User: The target is deoxyribodipyrimidine photo-lyase from Flavobacterium.

Target sequence: MKIVWFKRDLRLYDHEALHEALSTSGKTLLLYIFEPSLMKDYHYSQRHFDFIKQSLEALQKELLKYHTQILIVQGEAVSVFEKLTKLISIRGVYSQQETGIQLTFDRDLAVAKLLKNKGIIWNEYITNGVIRG

Starting minibinder: QKISNIAKLFDNMLAIFDLEENSVTLIEKDEDGDEVKETKYSPEEAIKIIIDKVKEEKGFSDKKLKKYEEKMKKAIDNPFALFDALIELIIKNQ

Predicted structure:
């Protein structure tokens, strides 16, 4: 199974990771993670949470046209991926690369270490079109 | 091509799976997008709520719903399989 990990990019257009995952045959799981550490770290407001929920509802409605769905999970990203590796056979993970805060950089490093230890390739895509490999 | 009342059910409901607590949060909204209800359930409770709502709104037979309820209960420890079975019930059985 291939996983597209949506982060702040809750849209179907201009989404290279989604396009690349869907360009090959096989099942694709679309995943969003509500991460408690991010929500607590930034004095999380109800309005911010409501905006994310509204975005996910709009995205799910759009996905019905393509006969697919998004799975929404709450937990720390490393814990979620660790459990995923025990529940399904993962061929690859696809996401847009975040640029930004230290907390998400540290989180991404931990996820990268986990996936590498499990032999899973994590394909990341940036806005400016430079492929990282 | 399959425009159906099933899309309306998903437009009004979002499910969030917590893998550590083994719980499901159902968020319901009205047609205007205003949140009507947000409730945390065990996976077993969430299955019952969703089955009852599908029965009420879509008119599926008791026999069909029981088959999917059993399938979802077998998947209760795997939220990916649980969610996939739920979507299959709602989207594919119009």
């Amino acid at each position: 199974m291939k996983i597209v990990w949506f982060k702040r990019d809750l849209r179907l257009y201009d989404h290279e990771a989604l396009h690349e995952a869907l360009s090959t045959s096989g099942k694709t799981l679309l995943l969003y993670i509500f991460e408690p550490s991010l929500m607590k770290d930034y004095h999380y407001s109800q309005r911010h949470f409501d905006f994310i929920k509204q975005s996910l509802e709009a995205l799910q409605k759009e996905l019905l046209k393509y006969h697919t769905q998004i799975l929404i999970v709450q937990g720390e990203a490393v814990s979620v991926f660790e459990k995923l590796t025990k529940l399904i056979s993962i061929r690859g993970v696809y996401s847009q690369q975040e640029t930004g805060i230290q907390l998400t950089f540290d989180r991404d490093l931990a996820v990268a270490k986990l996936l590498k230890n499990k032999g899973i390739i994590w394909n990341e895509y940036i806005t400016n079109g430079v492929i990282r490999g | 091509q399959k425009i159906s009342n099933i899309a309306k059910l998903f437009d009004n409901m979002l499910a969030i799976f917590d893998l550590e607590e083994n719980s499901v949060t159902l968020i319901e909204k009205d047609e205007d997008g205003d949140e009507v209800k947000e409730t945390k359930y065990s996976p077993e409770e969430a299955i019952k709520i969703i089955i009852d709502k599908v029965k009420e709104e879509k008119g599926f037979s008791d026999k069909k719903l029981k088959k999917y309820e059993e399938k979802m209960k077998k998947a209760i420890d795997n939220p990916f399989a649980l969610f996939d079975a739920l979507i299959e019930l709602i989207i594919k059985n119009q």

Model: All structures and outcomes here are computed predictions, not measurements.

User: Does swapping the binder's Ala7 to Arg damage the interface?

Model: No, predicted binding improves greatly. In the binder's first helix, Ala7 only grazes the target's Leu64, whereas arginine packs against it, probably using its long hydrocarbon stem. This mutant becomes the template.

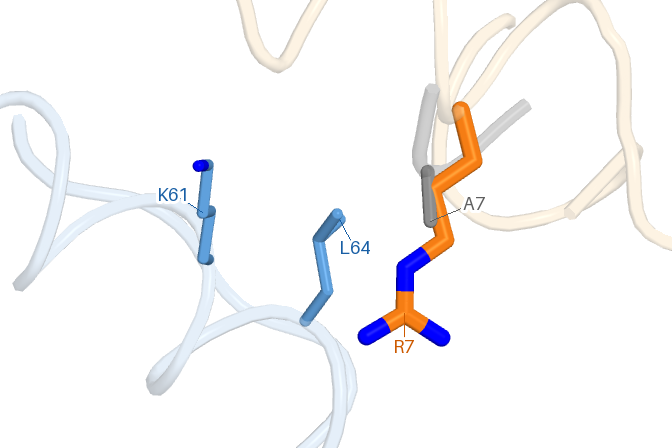
Ala7 to Arg near the target's Lys61 and Leu64, with the old side chain gray, the new one orange and target residues blue. Throughout, dashed lines are the polar contacts of just the one model drawn; the discussion ignores those that don't recur across predictions.

User: Is combining Ala15 to Ile, Ile16 to Met, Asp18 to Glu and Glu38 to Met a downgrade from the template?

Model: Yes, a large predicted downgrade. The first-strand swaps keep their target partners, but Met38 trades a salt bridge with the target's Lys53 for packing on its Phe49. Losing that charge pair may hurt, though no swap is isolated.

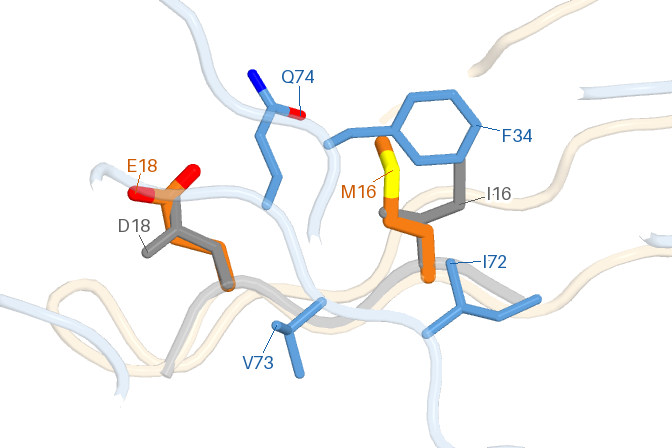
Ile16 to Met and Asp18 to Glu beside the target's Phe34, Ile72, Val73 and Gln74.

User: Should I prioritize Phe83 to His?

Model: No, expected binding falls. From the binder's fourth helix, Phe83 packs on the target's Gln69, Ile70 and Leu71. The smaller, more polar histidine loses Ile70 and adds no hydrogen bond, which may explain the drop.

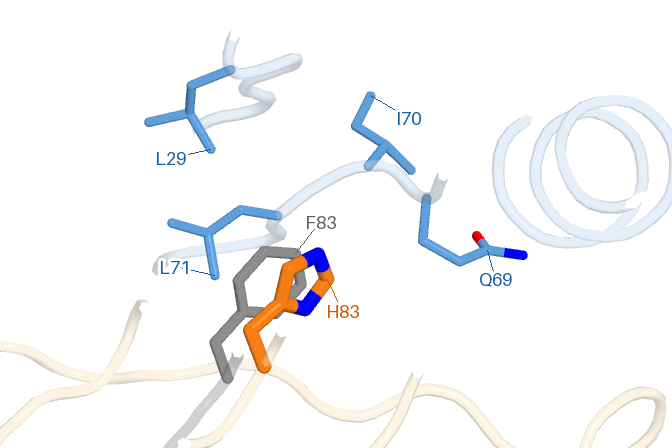
Phe83 to His with the target's Leu29, Gln69, Ile70 and Leu71.

User: With Leu19 to Asp, does the binder hold on any differently?

Model: Yes, its modelled hold is far weaker. This loop leucine lies against the target's Val73, Lys83 and Leu84. Aspartate gains hydrogen bonds and a salt bridge to Lys83 but leaves Val73 and Leu84. Those bonds probably cannot repay putting a charge on a greasy patch.

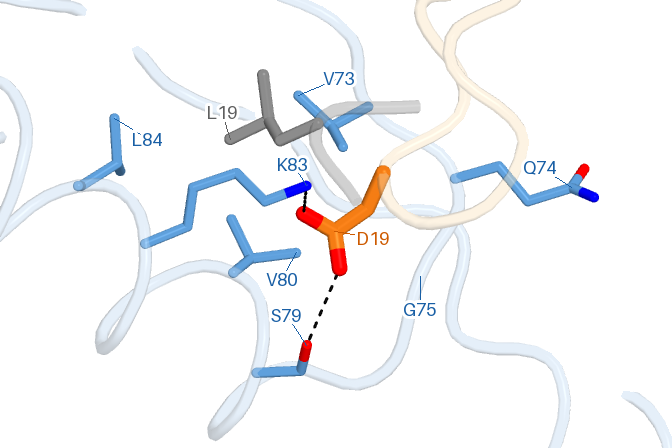
Leu19 to Asp among the target's Val73, Gln74, Ser79, Val80, Lys83 and Leu84.

User: Do Ile16 to Phe, Asp18 to Leu, Ile91 to Gln and Gln94 to Leu together compromise recognition?

Model: Yes, severely, in the prediction. In the template, Ile16 packs on the target's Phe34 and Ile72 through Gln74, Ile91 rests on its His67 and Thr68, and Gln94 hydrogen-bonds to its His67 and Leu64 backbone. The mutant has no reliable placement, so its contacts cannot be compared.

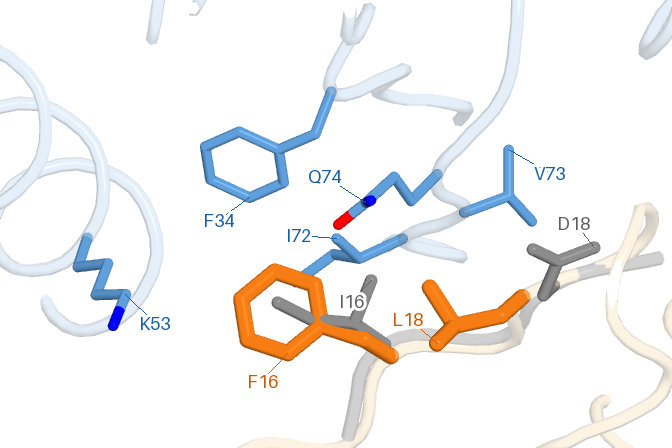
Ile16 to Phe and Asp18 to Leu with the target's Phe34, Lys53, Ile72, Val73 and Gln74.

User: Would Ala15 to Leu, Ile27 to Tyr, Phe80 to Trp and Phe83 to Ile harm the interface?

Model: Yes, binding likely suffers badly. The binder shifts, Trp80 moves off the target's Met1, Leu29 and Ile88 toward its Val80 and Lys83, and Ile83 keeps only the target's Leu71. Reshaping the fourth helix's face may unseat it, but the swaps cannot be separated.

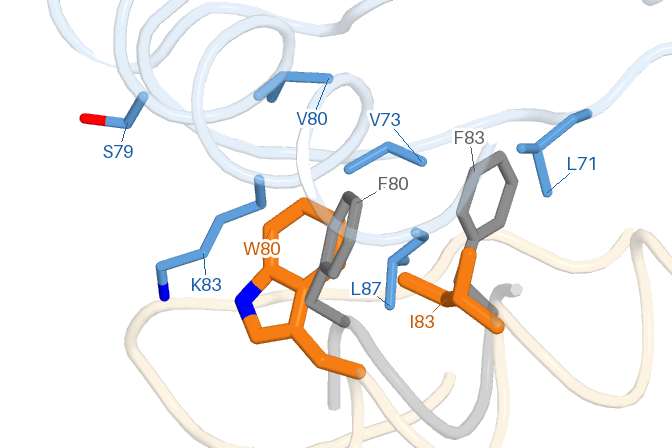
Phe80 to Trp and Phe83 to Ile near the target's Leu71, Val80, Lys83 and Leu87, with the old binder laid onto the new pose.

User: Is the mutant with Phe10 to Tyr, Phe17 to Tyr, Glu20 to Arg and Ile91 to Tyr a step down?

Model: Yes, a big one as modelled. Tyr10 gains packing on the target's Gln60, Leu64 and Gln69, and Tyr17 keeps phenylalanine's contacts. However, Arg20 leaves the target's Lys83, Tyr91 trades its Thr68 for Leu64, and the binder's Gln94 loses a hydrogen bond. These mixed changes reveal no clear cause.

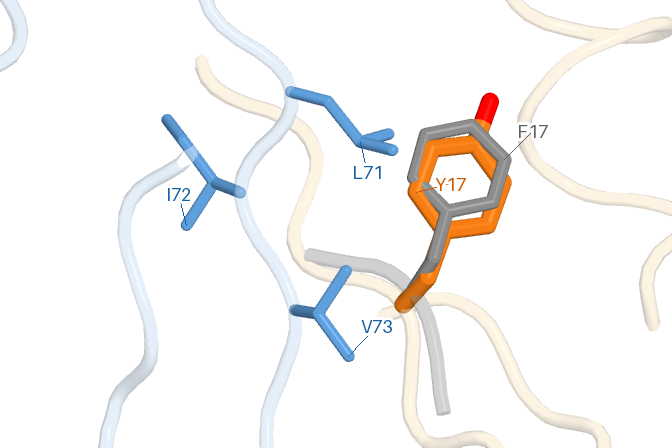
Phe17 to Tyr beside the target's Leu71, Ile72 and Val73.

User: Is Asp18 to Gln worth prioritizing?

Model: No, predicted binding drops. Aspartate only brushes the target's Gln74, while glutamine packs on it and forms a hydrogen bond. Yet the binder's Ile16 loses Gln74 and its Leu19 loses the target's Leu84, so the new bond may come at its neighbors' expense.

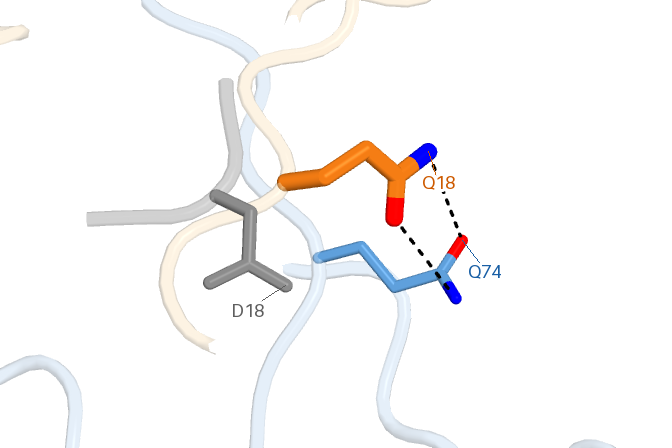
Asp18 to Gln next to the target's Gln74.

User: Do Ile16 to Leu, Leu19 to Phe, Ile90 to Leu and Ile91 to Glu change the binder's grip?

Model: Yes, the computed grip is much weaker. Phe19 keeps leucine's partners, but Leu16 loses the target's Val73 and Gln74, and Glu91 leaves its Thr68 and scarcely reaches His67. Thinner packing in both regions is a plausible cause.

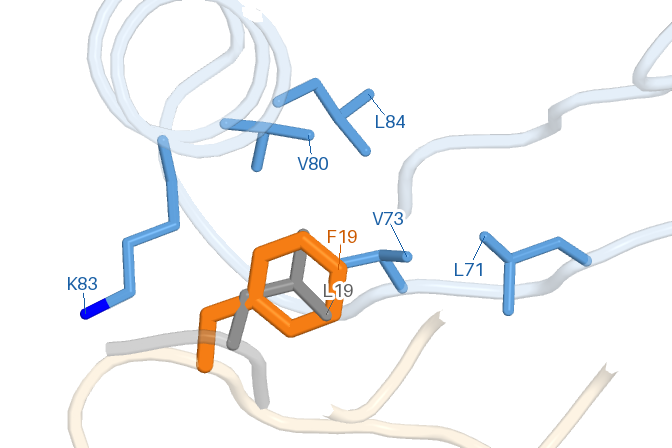
Leu19 to Phe among the target's Leu71, Val73, Val80, Lys83 and Leu84.

User: Is recognition compromised by Asp11 to Glu, Phe80 to Leu, Phe83 to His and Ile87 to Val?

Model: No, predicted recognition improves. Glu11 and Val87 stay on the target's Lys61 and Gln69, respectively. Leu80 keeps the target's Leu87 and trades Met1, Leu29 and Ile88 for Leu84, while His83 hydrogen-bonds to the target's Ile70 backbone.

Histidine alone lacked that bond and fared worse, so smaller neighbors may let it settle differently. The credit goes to the combination, which becomes the template.

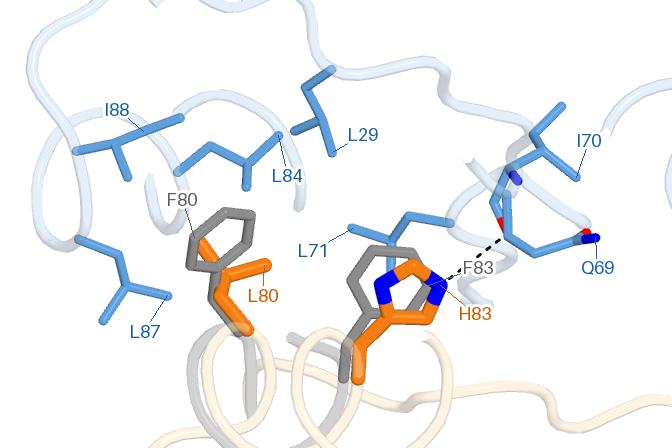
Phe80 to Leu and Phe83 to His with the target's Leu29, Gln69, Ile70, Leu71, Leu84 and Leu87.

User: Does Lys29 to Arg damage the interface?

Model: No, binding likely holds about level. On the binder's second strand, both residues pack on the target's Glu57 and form a salt bridge with it, so either long, positive side chain seems adequate. The template keeps lysine.

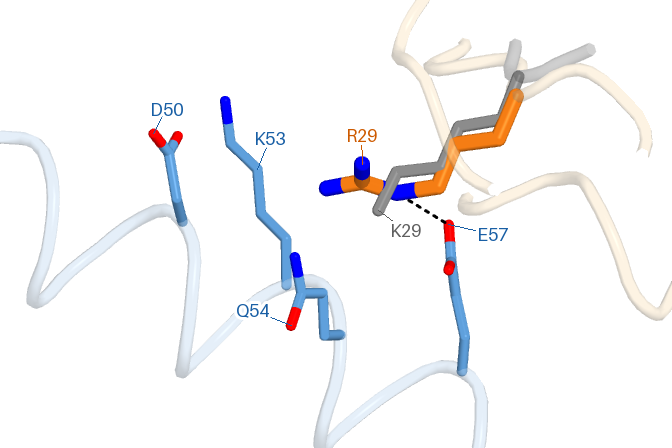
Lys29 to Arg near the target's Asp50, Lys53, Gln54 and Glu57.

User: Would you count Ala15 to Ile, Ile16 to Arg, Ile27 to Met and Val87 to Met as a downgrade?

Model: Yes, a predicted downgrade. Arg16 adds a hydrogen bond to the target's Gln74, but Met27 leaves its Lys53 for Phe34 and Ile72. The binder's Leu14 and Glu35 also lose Lys53, and its Arg7 nears the target's like-charged Lys65. Either change could contribute.

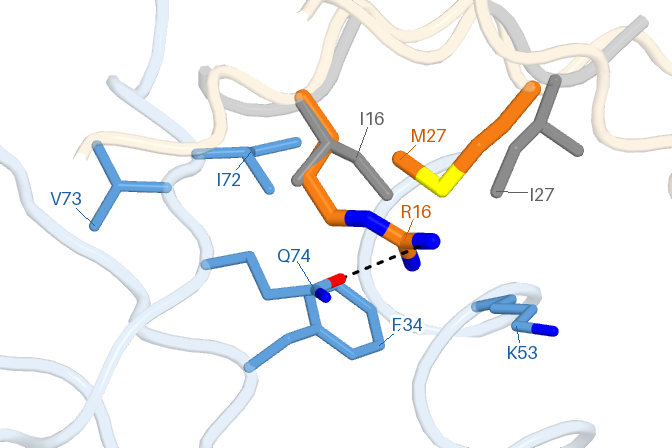
Ile16 to Arg and Ile27 to Met with the target's Phe34, Lys53, Ile72, Val73 and Gln74.

User: Should I favor Met13 to Asn, Ala15 to Asp, Leu19 to Tyr and Leu80 to Ile?

Model: No, expected binding falls sharply. Asn13 gains packing on the target's Gln60, but Tyr19 loses its Leu84 and Ile80 trades its Leu87 for Ile88. The binder's Arg7 also leaves Leu64, and His83 bonds to the target's Gln69 backbone instead of Ile70. The cost may be shared.

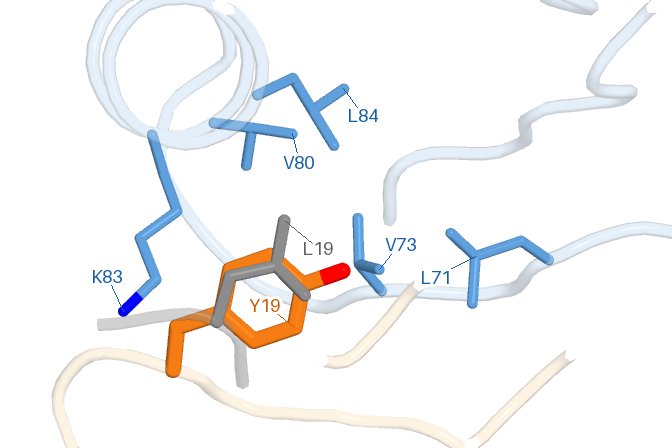
Leu19 to Tyr among the target's Leu71, Val73, Val80, Lys83 and Leu84.

User: Does the binder hold differently with Glu20 to Val?

Model: Yes, it is predicted to lose much of its hold. This loop glutamate only skims the target's Lys83, and valine makes no lasting contact. Still, the binder shifts, its Leu14 leaves the target's Lys53 and Glu57, and its Glu35 loses a salt bridge. Local contacts don't explain this, though branched valine might distort the loop.

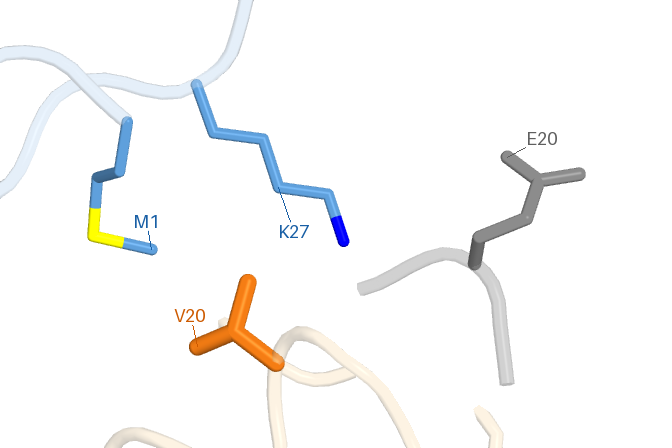
Glu20 to Val with the target's Met1 and Lys27, the old binder laid onto the new pose.

User: Do Phe17 to Tyr, Met72 to Leu, Glu88 to Ala and Ile91 to Ala impair recognition?

Model: Yes, modelled recognition is far poorer. Tyr17 keeps phenylalanine's contacts, and binder positions 72 and 88 stay off the target. Small Ala91 loses the target's Leu64, and the binder's His83 loses its bond to Ile70. Those losses may matter, as might changes within the binder's fold.

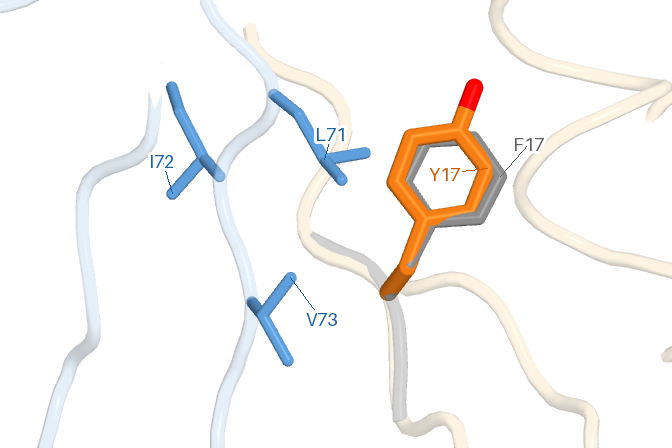
Phe17 to Tyr against the target's Leu71, Ile72 and Val73.

User: Does Val87 to His hurt the interface?

Model: Yes, binding likely suffers. Valine packs on the target's Gln69, and histidine adds a hydrogen bond there and reaches its Thr68. Meanwhile, the binder's Arg7 comes off Leu64, suggesting that the bulkier ring disturbs more useful packing.

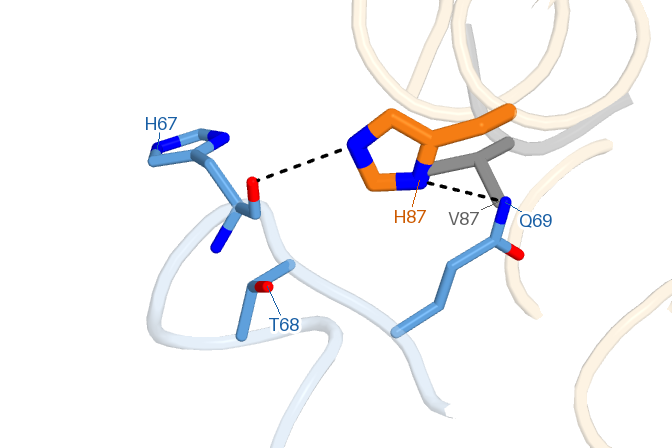
Val87 to His beside the target's His67, Thr68 and Gln69.

User: Is Phe17 to Leu a downgrade?

Model: Yes, predicted binding declines. The backbone hydrogen bonds pairing this strand with the target's Ile72 and Gln74 persist, but leucine loses the packing on its Leu71, and the binder's His83 loses its bond to Ile70. The ring's reach probably matters, and the template stays.

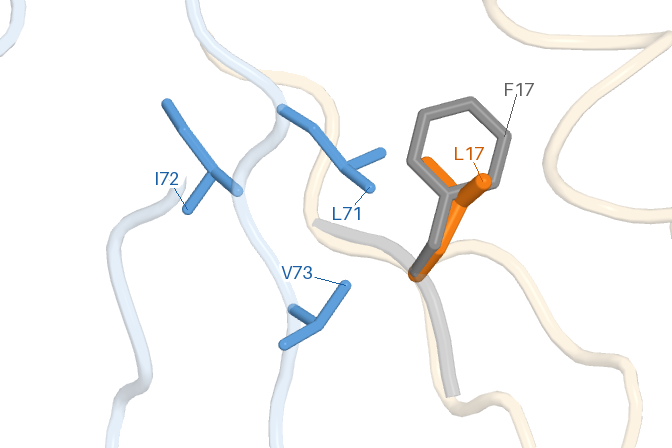
Phe17 to Leu next to the target's Leu71, Ile72 and Val73.

User: Which design comes out best, and what does this target want?

Model: The best carries Ala7 to Arg, Asp11 to Glu, Phe80 to Leu, Phe83 to His and Ile87 to Val. It has a confidently modelled interface and is predicted to bind far better than the start.

Final sequence: QKISNIRKLFENMLAIFDLEENSVTLIEKDEDGDEVKETKYSPEEAIKIIIDKVKEEKGFSDKKLKKYEEKMKKAIDNPLALHDALVELIIKNQ

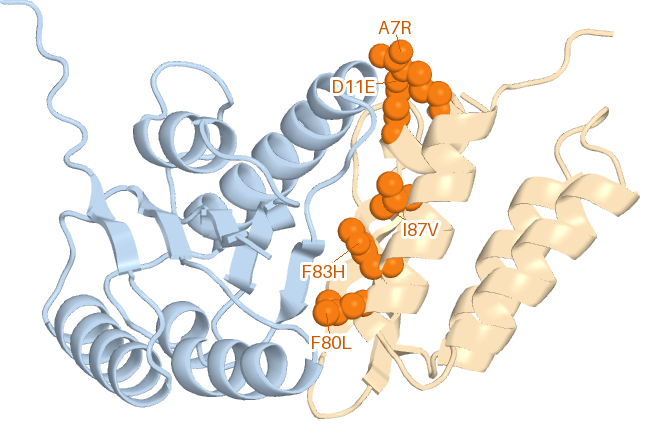
The final complex, with the target pale blue, the binder pale orange and side chains that differ from the start as orange spheres.

The predictions favor a binder strand paired with the target's Ile72 and Gln74, with hydrophobic side chains along and just beyond it: Ile16 on the target's Phe34 and Ile72, aromatic Phe17 on its Leu71, and Leu19 on its Val73 and Leu84. They also favor long-stemmed Arg7 against the target's Leu64, and compact Leu80 and Val87 in combination with Glu11 and a His83 that bonds to the target's Ile70 backbone.

The best design also keeps binder Leu14 and Ile27 packed on the target's Lys53, acidic Glu35 and Glu38 paired with that lysine, and Ile91 on its Leu64 and His67. Either lysine or arginine suits binder position 29, facing the target's Glu57.

In the binder, the predictions argue against aspartate at 19, valine at 20, leucine at 17, histidine at 83 on its own, and extra hydrogen bonds at 18 or 87 that come at the cost of existing packing.